The target was 3-phosphoglycerate dehydrogenase from the TACK group, possibly a single domain of it.

Target sequence: MVRVGVGLDNVDVEAARQLGIQVENTPEATVSSVAELTIGLMLAVARSIPEADRTVKAGGWSKEKFMGSLLKGKTLGVIGLGRIGCEVARIARAMGMRVLFYDVLDRSREAREIGCEPLESLEKLLSESDVITVHVPLTAETRRMIGRRELSLMKPGAILINTSRGAVVDEQALLEFLREGRLAGAGLDVFEEEPPRSLELVKLPNVVCTPHIGAQTMEAQREASLLAARKILRFFGRMD

Starting minibinder: MKEEFYRIKSQIDDLTKEVFERGPITRDEMFWVWQQFNRVADLVEENPSLLPDAIDILENVVALEKRLPN

Predicted structure:
Amino acid sequence: MVRVGVGLDNVDVEAARQLGIQVENTPEATVSSVAELTIGLMLAVARSIPEADRTVKAGGWSKEKFMGSLLKGKTLGVIGLGRIGCEVARIARAMGMRVLFYDVLDRSREAREIGCEPLESLEKLLSESDVITVHVPLTAETRRMIGRRELSLMKPGAILINTSRGAVVDEQALLEFLREGRLAGAGLDVFEEEPPRSLELVKLPNVVCTPHIGAQTMEAQREASLLAARKILRFFGRMD
Amino acid sequence: MKEEFYRIKSQIDDLTKEVFERGPITRDEMFWVWQQFNRVADLVEENPSLLPDAIDILENVVALEKRLPN
Repeated sequence: MVRVGVGLDNVDVEAARQLGIQVENTPEATVSSVAELTIGLMLAVARSIPEADRTVKAGGWSKEKFMGSLLKGKTLGVIGLGRIGCEVARIARAMGMRVLFYDVLDRSREAREIGCEPLESLEKLLSESDVITVHVPLTAETRRMIGRRELSLMKPGAILINTSRGAVVDEQALLEFLREGRLAGAGLDVFEEEPPRSLELVKLPNVVCTPHIGAQTMEAQREASLLAARKILRFFGRMD
Repeated sequence: MKEEFYRIKSQIDDLTKEVFERGPITRDEMFWVWQQFNRVADLVEENPSLLPDAIDILENVVALEKRLPN
């Protein structure tokens, strides 16, 4: 196929560039979408929302079964204070939580702006936090960075939320700690394998699962599509 | 892989025709279109020979987005 025709080619390229420019001038929808899901999973675990909803839909009214935890006044430990971690921290501060973070990079400006506290070690973060959220990329250094040892350092009754990458957390170790009642629960949007091969973890009553939908909003998908369009147009221009 | 790409192209072509006959695209349809185009981009990265046809898909995606209310 040959693309010849100044008017038509220019209009298509210009329209895509205008859409791209528009994305650059708007809030980061993907960051916000993942951060909002992270908060949603925190609340869903703390208040047993999916099970409570399921019970009512089945005709039940078992109010006494659902003793939840208030998050206001509790400590959130944020692992990775990048764009998503910052947004989660900002929302948690507005909810009245104390926010601690661990990041290998200097995040002093972000920390002051948000009102969250840096910790120099992952171990201290784990031991001081009521809720842990994970916002790091998967690398050789972050693969299974939350394993059996790290889980054993978490406070009894703590909650773990993972919306980053499944392999950052050792799923077998997590399963064991959840079954033993060592953790109050977990909220998981990501898994070592997707879909999960073992259903043992996802079937636990104190585990809330979503099928890797952190970026599954209209706004985030549009944002991704505009970036994809730029990539395709750049490749097409280079091939000519 | 080519099979998936041309299936997506055919589905977007059909939707484009339908939308142009009736007027607006729905939010659910546009959500699906953006997801499919994200997949198209991955397929083109794996097989650059698909790039000319991916441009045709992009033109329809842009045209469809203009039919989204608001």

Nothing here was measured: the structures and the outcomes were all predicted.

The first mutant combined Asp56→Gly and Glu65→His in the binder's third helix, where Asp56 formed a salt bridge with target Arg3 and Glu65 with target Arg222. The pair was predicted to destabilize the complex severely. No reliable binding mode emerged. Lost charge pairing and glycine's poor helix propensity were both plausible causes, but they could not be separated.

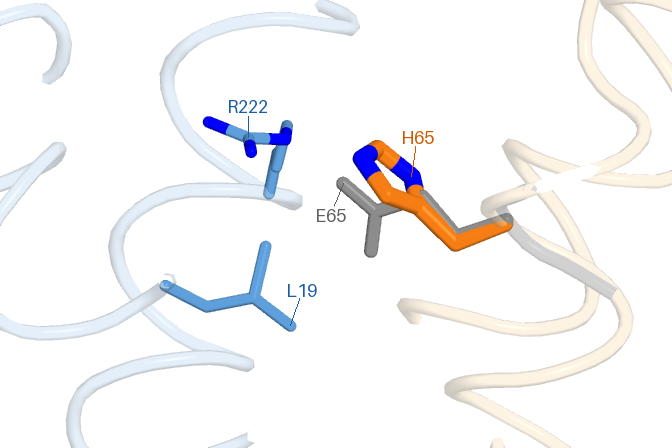
Glu65→His near target Leu19 and Arg222, overlaid on the earlier pose, with the old side chain gray, the new one orange and target residues blue. Each close-up shows one of several predicted models, with close polar atoms joined by dashes; the description keeps to bonds found in a majority of the models.

Phe37→Arg came with Leu51→Phe. Phe37, in the second helix, lay against target Ser225, Ala228, Ala229 and Ile232, while Leu51, in the following loop, met target Ile232, Phe235, Phe236 and Met239. This was a far poorer predicted binder, and it could not be placed with confidence. A charged arginine on that largely nonpolar surface was the likelier culprit, though not an isolated one.

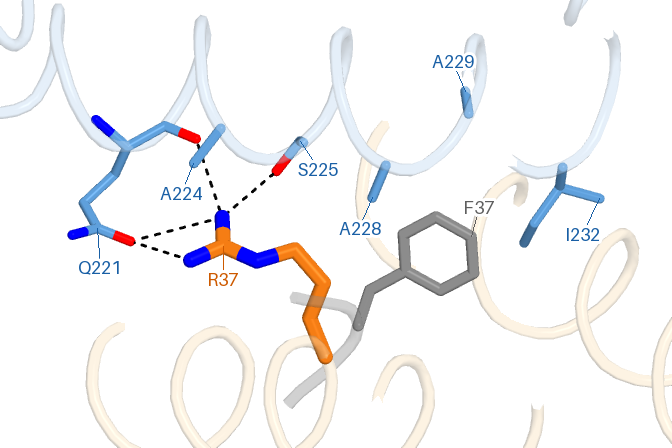
Phe37→Arg with target Gln221, Ala224, Ser225, Ala228, Ala229 and Ile232.

Glu45→Gln neutralized a second-helix residue that paired with target Lys231. The replacement was predicted to be harmless but no improvement, so the starting design remained the current lead. Gln45 made no lasting contact, suggesting that the salt bridge had contributed little.

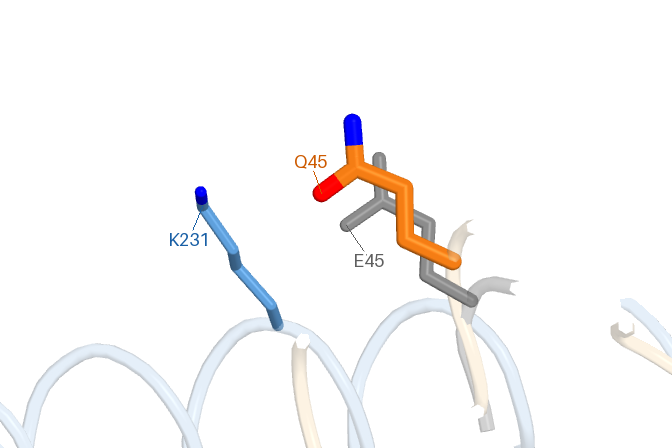
Glu45→Gln beside target Lys231.

Glu65→Tyr changed only the binder's salt-bridge partner for target Arg222. It was expected to reduce affinity. The bound arrangement became uncertain, and an aromatic ring was apparently no substitute for a carboxylate opposite this arginine.

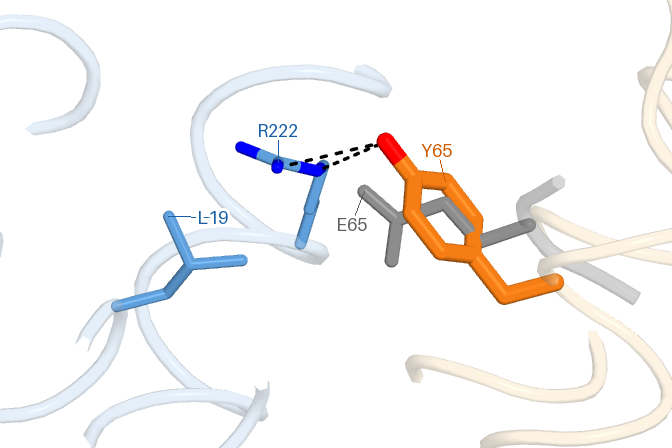
Glu65→Tyr near target Leu19 and Arg222.

The next mutant carried Phe31→Gln and Ile55→Val. Phe31, in the second helix, covered target Gln216, Thr217, Met218 and Gln221, and Ile55, in the third, touched target Phe236. Together they were predicted to be very damaging. No convincing complex formed, perhaps because hydrophobic surface had been removed at both ends of the interface.

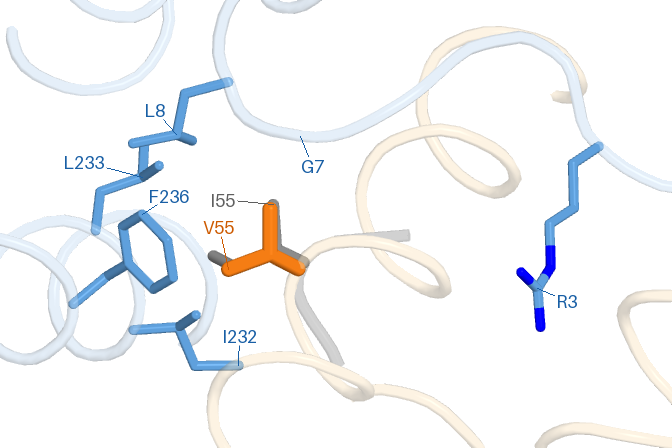
Ile55→Val with target Arg3, Ile232, Leu233 and Phe236.

Pro48→Leu was paired with Leu58→Trp. Pro48, in the loop, had no persistent contact, whereas Leu58, in the third helix, rested on target Ala229 and Leu233. This mutant was a better predicted binder and became the current lead. Trp58 spread over target Ser225, Leu226 and Ala229, and Leu48 grazed target Phe235 and Met239. Binder Pro52 and Ala54 now reached target Phe236 and Ile232, respectively, and Asn38 gained a hydrogen bond to the backbone of target Gln221, although Ala41 left target Ala228. The broad indole may have filled the interface better, but either replacement could have been responsible.

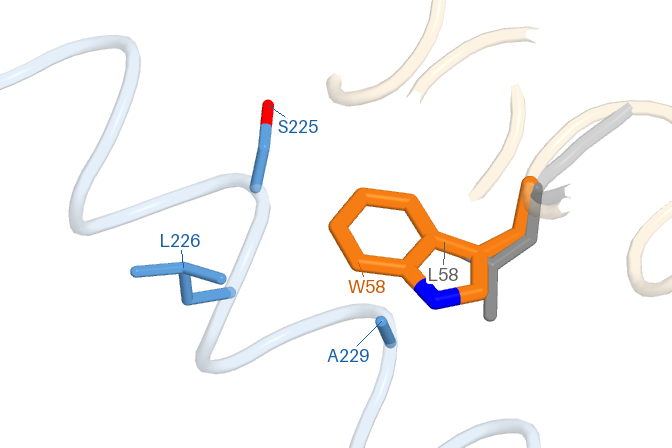
Leu58→Trp against target Ser225, Leu226 and Ala229, with the old binder overlaid on the new pose.

On that background, Arg27→Glu reversed the charge of a second-helix residue leaning on target Met218. The change was predicted to be tolerated, without benefit, and was not kept. Glu27 still touched the methionine, so the contact probably depended little on charge.

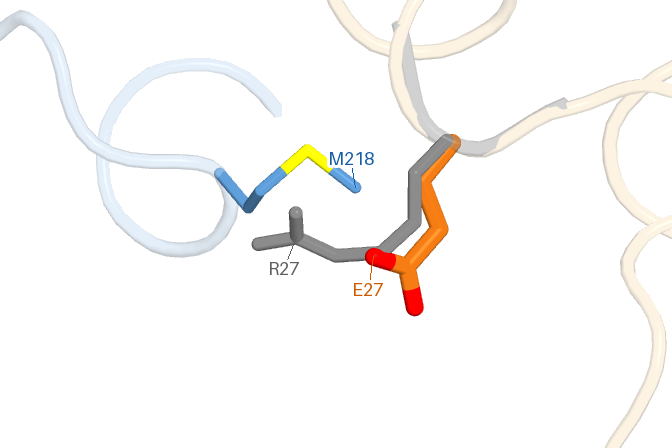
Arg27→Glu beside target Met218, with the old binder overlaid on the new pose.

Leu51→Phe then returned alone, at a loop position now contacting target Ile232, Phe235 and Met239. It was expected to enhance affinity greatly and joined the current lead. Oddly, Phe51 itself only brushed target Phe236. The binder shifted, settling Leu48 onto target Ile232 and Phe235 and Ser49 onto that same phenylalanine, while Glu45 parted from target Lys231. The benefit therefore seemed indirect, arising from a reseated loop. It also strengthened the suspicion against Arg37 in the earlier double mutant, although the background had differed.

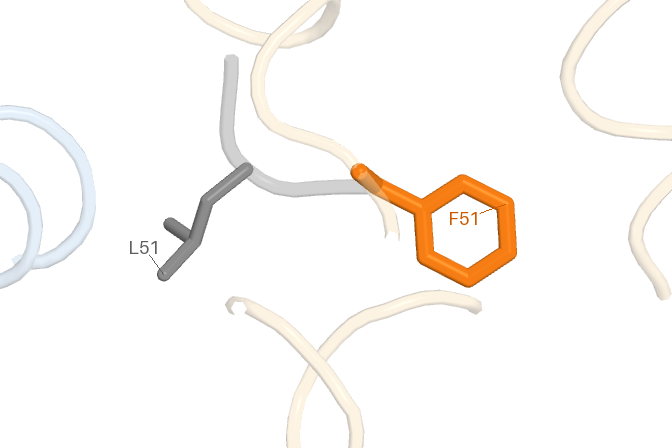
Leu51→Phe, with the old binder overlaid on the new pose and no target residue near enough to draw.

Phe37→Trp enlarged the ring lying on target Ser225, Ala228, Ala229 and Ile232. The prediction was that this would be very harmful. Trp37 kept most of that packing and hydrogen-bonded to the backbone of target Ser225, but the binder moved. Its Trp34 and Asn38 lost hydrogen bonds to that serine, and Asn38 also lost its bond to the backbone of target Gln221. The extra bulk probably pushed the neighboring polar network out of register.

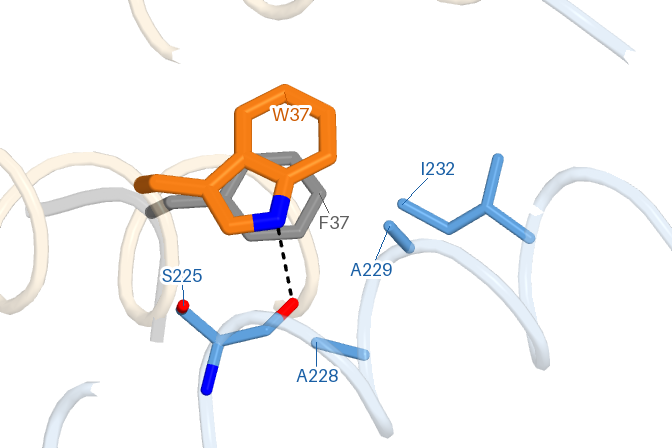
Phe37→Trp against target Ser225, Ala228, Ala229 and Ile232.

In the third helix, Glu59→Arg replaced an acid that lay along target Arg3 and formed a salt bridge with it. A sharp reduction in affinity was expected. Arg59 made only glancing contact with target Asp12, which presumably could not repay the loss of an ion pair and the placement of like charges near each other.

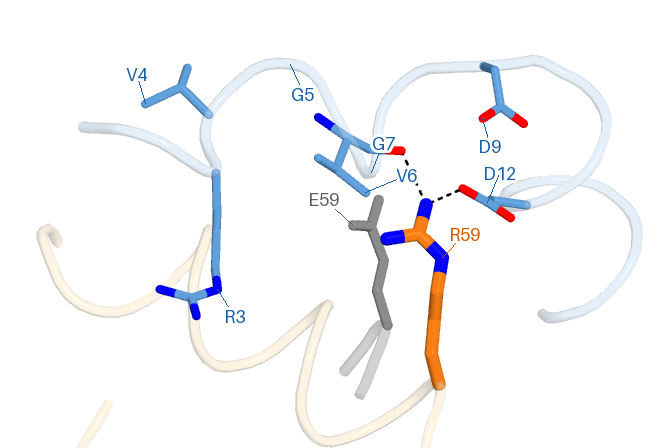
Glu59→Arg near target Arg3, Asp9 and Asp12.

Phe37→Leu put a smaller, aliphatic side chain where the ring met target Ser225, Ala228, Ala229 and Ile232. It was predicted to destabilize the complex markedly, and no dependable pose was found. With tryptophan also disfavored, this site appeared to need the size and flat shape of phenylalanine as well as its hydrophobicity.

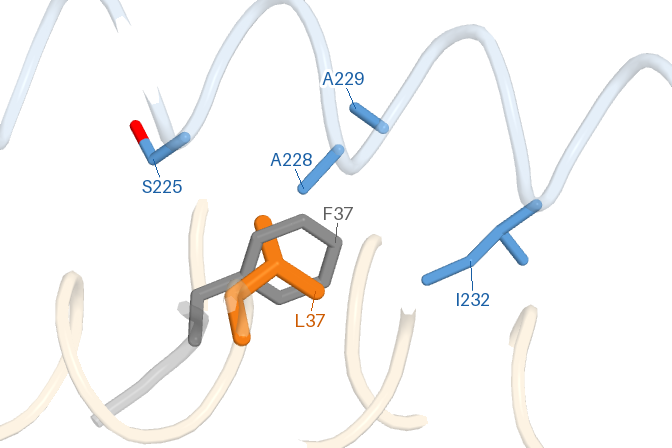
Phe37→Leu with target Ser225, Ala228, Ala229 and Ile232.

Trp34→Arg was combined with the reversion Trp58→Leu. Trp34, in the second helix, lay across target Met218, Gln221 and Arg222, and its backbone hydrogen-bonded to target Ser225. Trp58 contacted target Ala16, Ser225, Leu226 and Ala229. The result was a much poorer predicted binder with no well-defined docking. Both indoles were gone, and Arg34 may also have been repelled by target Arg222, so the blame could not be apportioned.

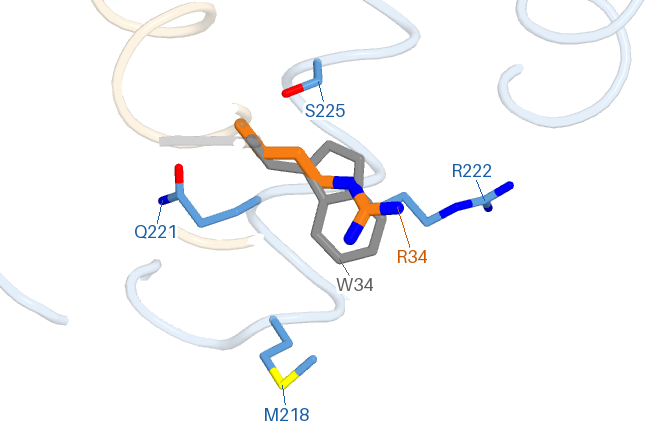
Trp34→Arg with target Met218, Gln221, Arg222 and Ser225.

Another mutant joined Asn38→Asp to Val62→Ala. From the second helix, Asn38 hydrogen-bonded to the side chains and backbone of target Gln221 and Ser225, while Val62, in the third, merely skimmed target Asp12 and Ala15. The combination was predicted to be highly damaging, and the binder's position was left unresolved. Aspartate lacks the amide's hydrogen-bond donor and would bring charge into a snug site, making it the stronger suspect, though Ala62 may have contributed.

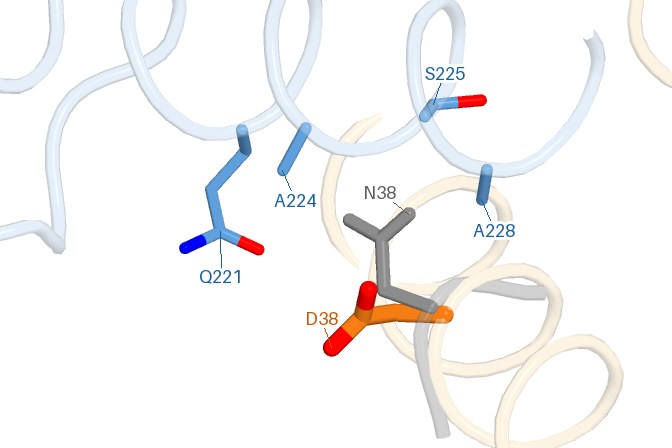
Asn38→Asp among target Gln221, Ala224, Ser225 and Ala228.

Phe51→Val shrank the loop residue that lightly touched target Phe236. It was expected to reduce affinity. Val51 actually sat against target Phe235, Phe236 and Met239, and Glu45 regained target Lys231. However, binder Leu48, Ser49 and Pro52 lost their respective contacts with target Ile232, Phe235 and Phe236. The seating of the whole loop seemed to matter more than direct packing by residue 51.

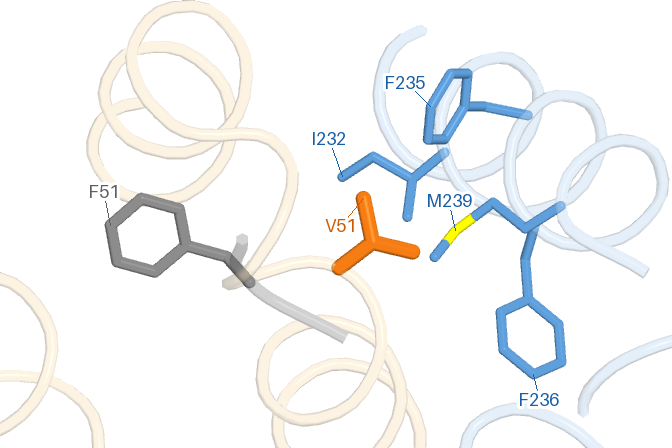
Phe51→Val with target Ile232, Phe235, Phe236 and Met239.

Leu48→Glu introduced a charge where the loop rested on target Ile232 and Phe235. This was predicted to be harmful. Glu48 held no stable contact, the binder shifted, and Ser49 left target Phe235. Phe51 reached target Phe235 and Met239 and the Glu45 salt bridge returned, but these apparently did not compensate for losing leucine from the hydrophobic patch.

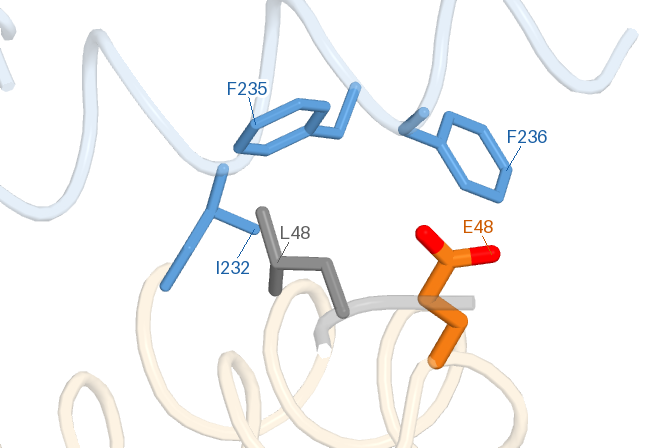
Leu48→Glu near target Ile232, Phe235 and Phe236.

Trp34→Asn exchanged the indole lying across target Met218, Gln221 and Arg222 for a small amide. This mutant was a far poorer predicted binder, and its placement on the target was uncertain. With binder Trp58 intact and no charge added, the loss of the broad aromatic surface was the simplest explanation, and one that also fitted the earlier Arg34 mutant.

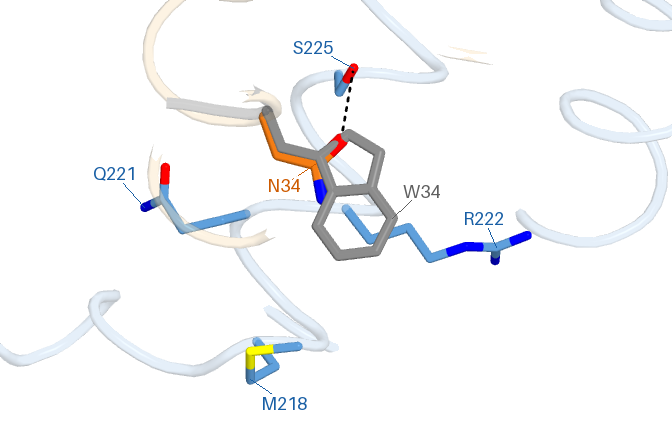
Trp34→Asn with target Met218, Gln221, Arg222 and Ser225.

Leu48→Ile and Ser49→Asn altered adjacent loop residues, both touching target Phe235, with Leu48 also on target Ile232. Strong destabilization of the complex was predicted. Ile48 met target Phe235 and Phe236 but not Ile232, Asn49 scarcely reached Phe235, and binder Glu59 lost its salt bridge to target Arg3. Beta branching at 48 or added bulk at 49 might have disturbed the fit beyond the loop itself.

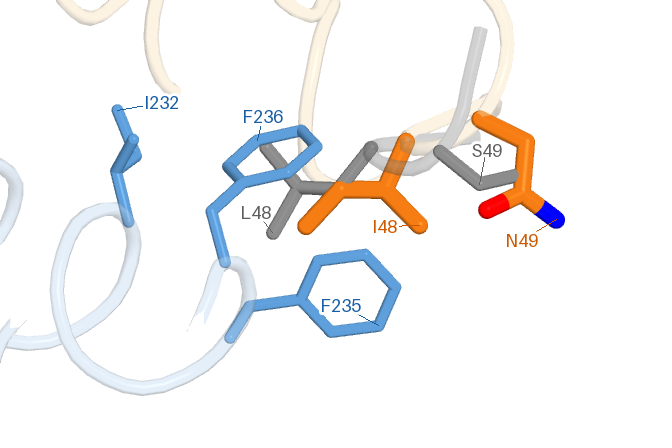
Leu48→Ile and Ser49→Asn near target Ile232, Phe235 and Phe236.

The best design overall carried Pro48→Leu, Leu51→Phe and Leu58→Trp. It was a far better predicted binder than the starting design, and its interface was modelled with confidence.

Final minibinder: MKEEFYRIKSQIDDLTKEVFERGPITRDEMFWVWQQFNRVADLVEENLSLFPDAIDIWENVVALEKRLPN

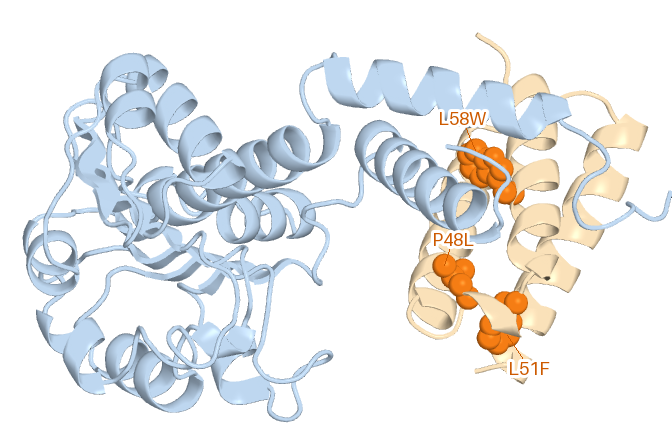
The whole final complex, with the target pale blue, the binder pale orange and the side chains that differ from the start as orange spheres.

The predictions favored a binder whose second helix laid aromatic rings along the target helix running from Met218 to Phe236. Binder Trp34 and Phe37 had the clearest support: position 34 wanted a broad ring over target Met218, Gln221 and Arg222, and position 37 accepted neither leucine nor tryptophan in place of phenylalanine. Binder Phe31, Ile55 and Trp58 added hydrophobic packing, and the neutral amide of Asn38 bonded to target Gln221 and Ser225, though these four were changed only in double mutants. In the binder's loop, leucine at 48 and phenylalanine at 51 were preferred, apparently seating it on target Ile232 and Phe235. Acids were favored at binder positions 59 and 65, opposite target Arg3 and Arg222, whereas charge at 27 and 45 mattered little. The predictions argued against small or charged side chains in place of the central aromatics, an acid on the hydrophobic patch at position 48, and a positive charge facing target Arg3.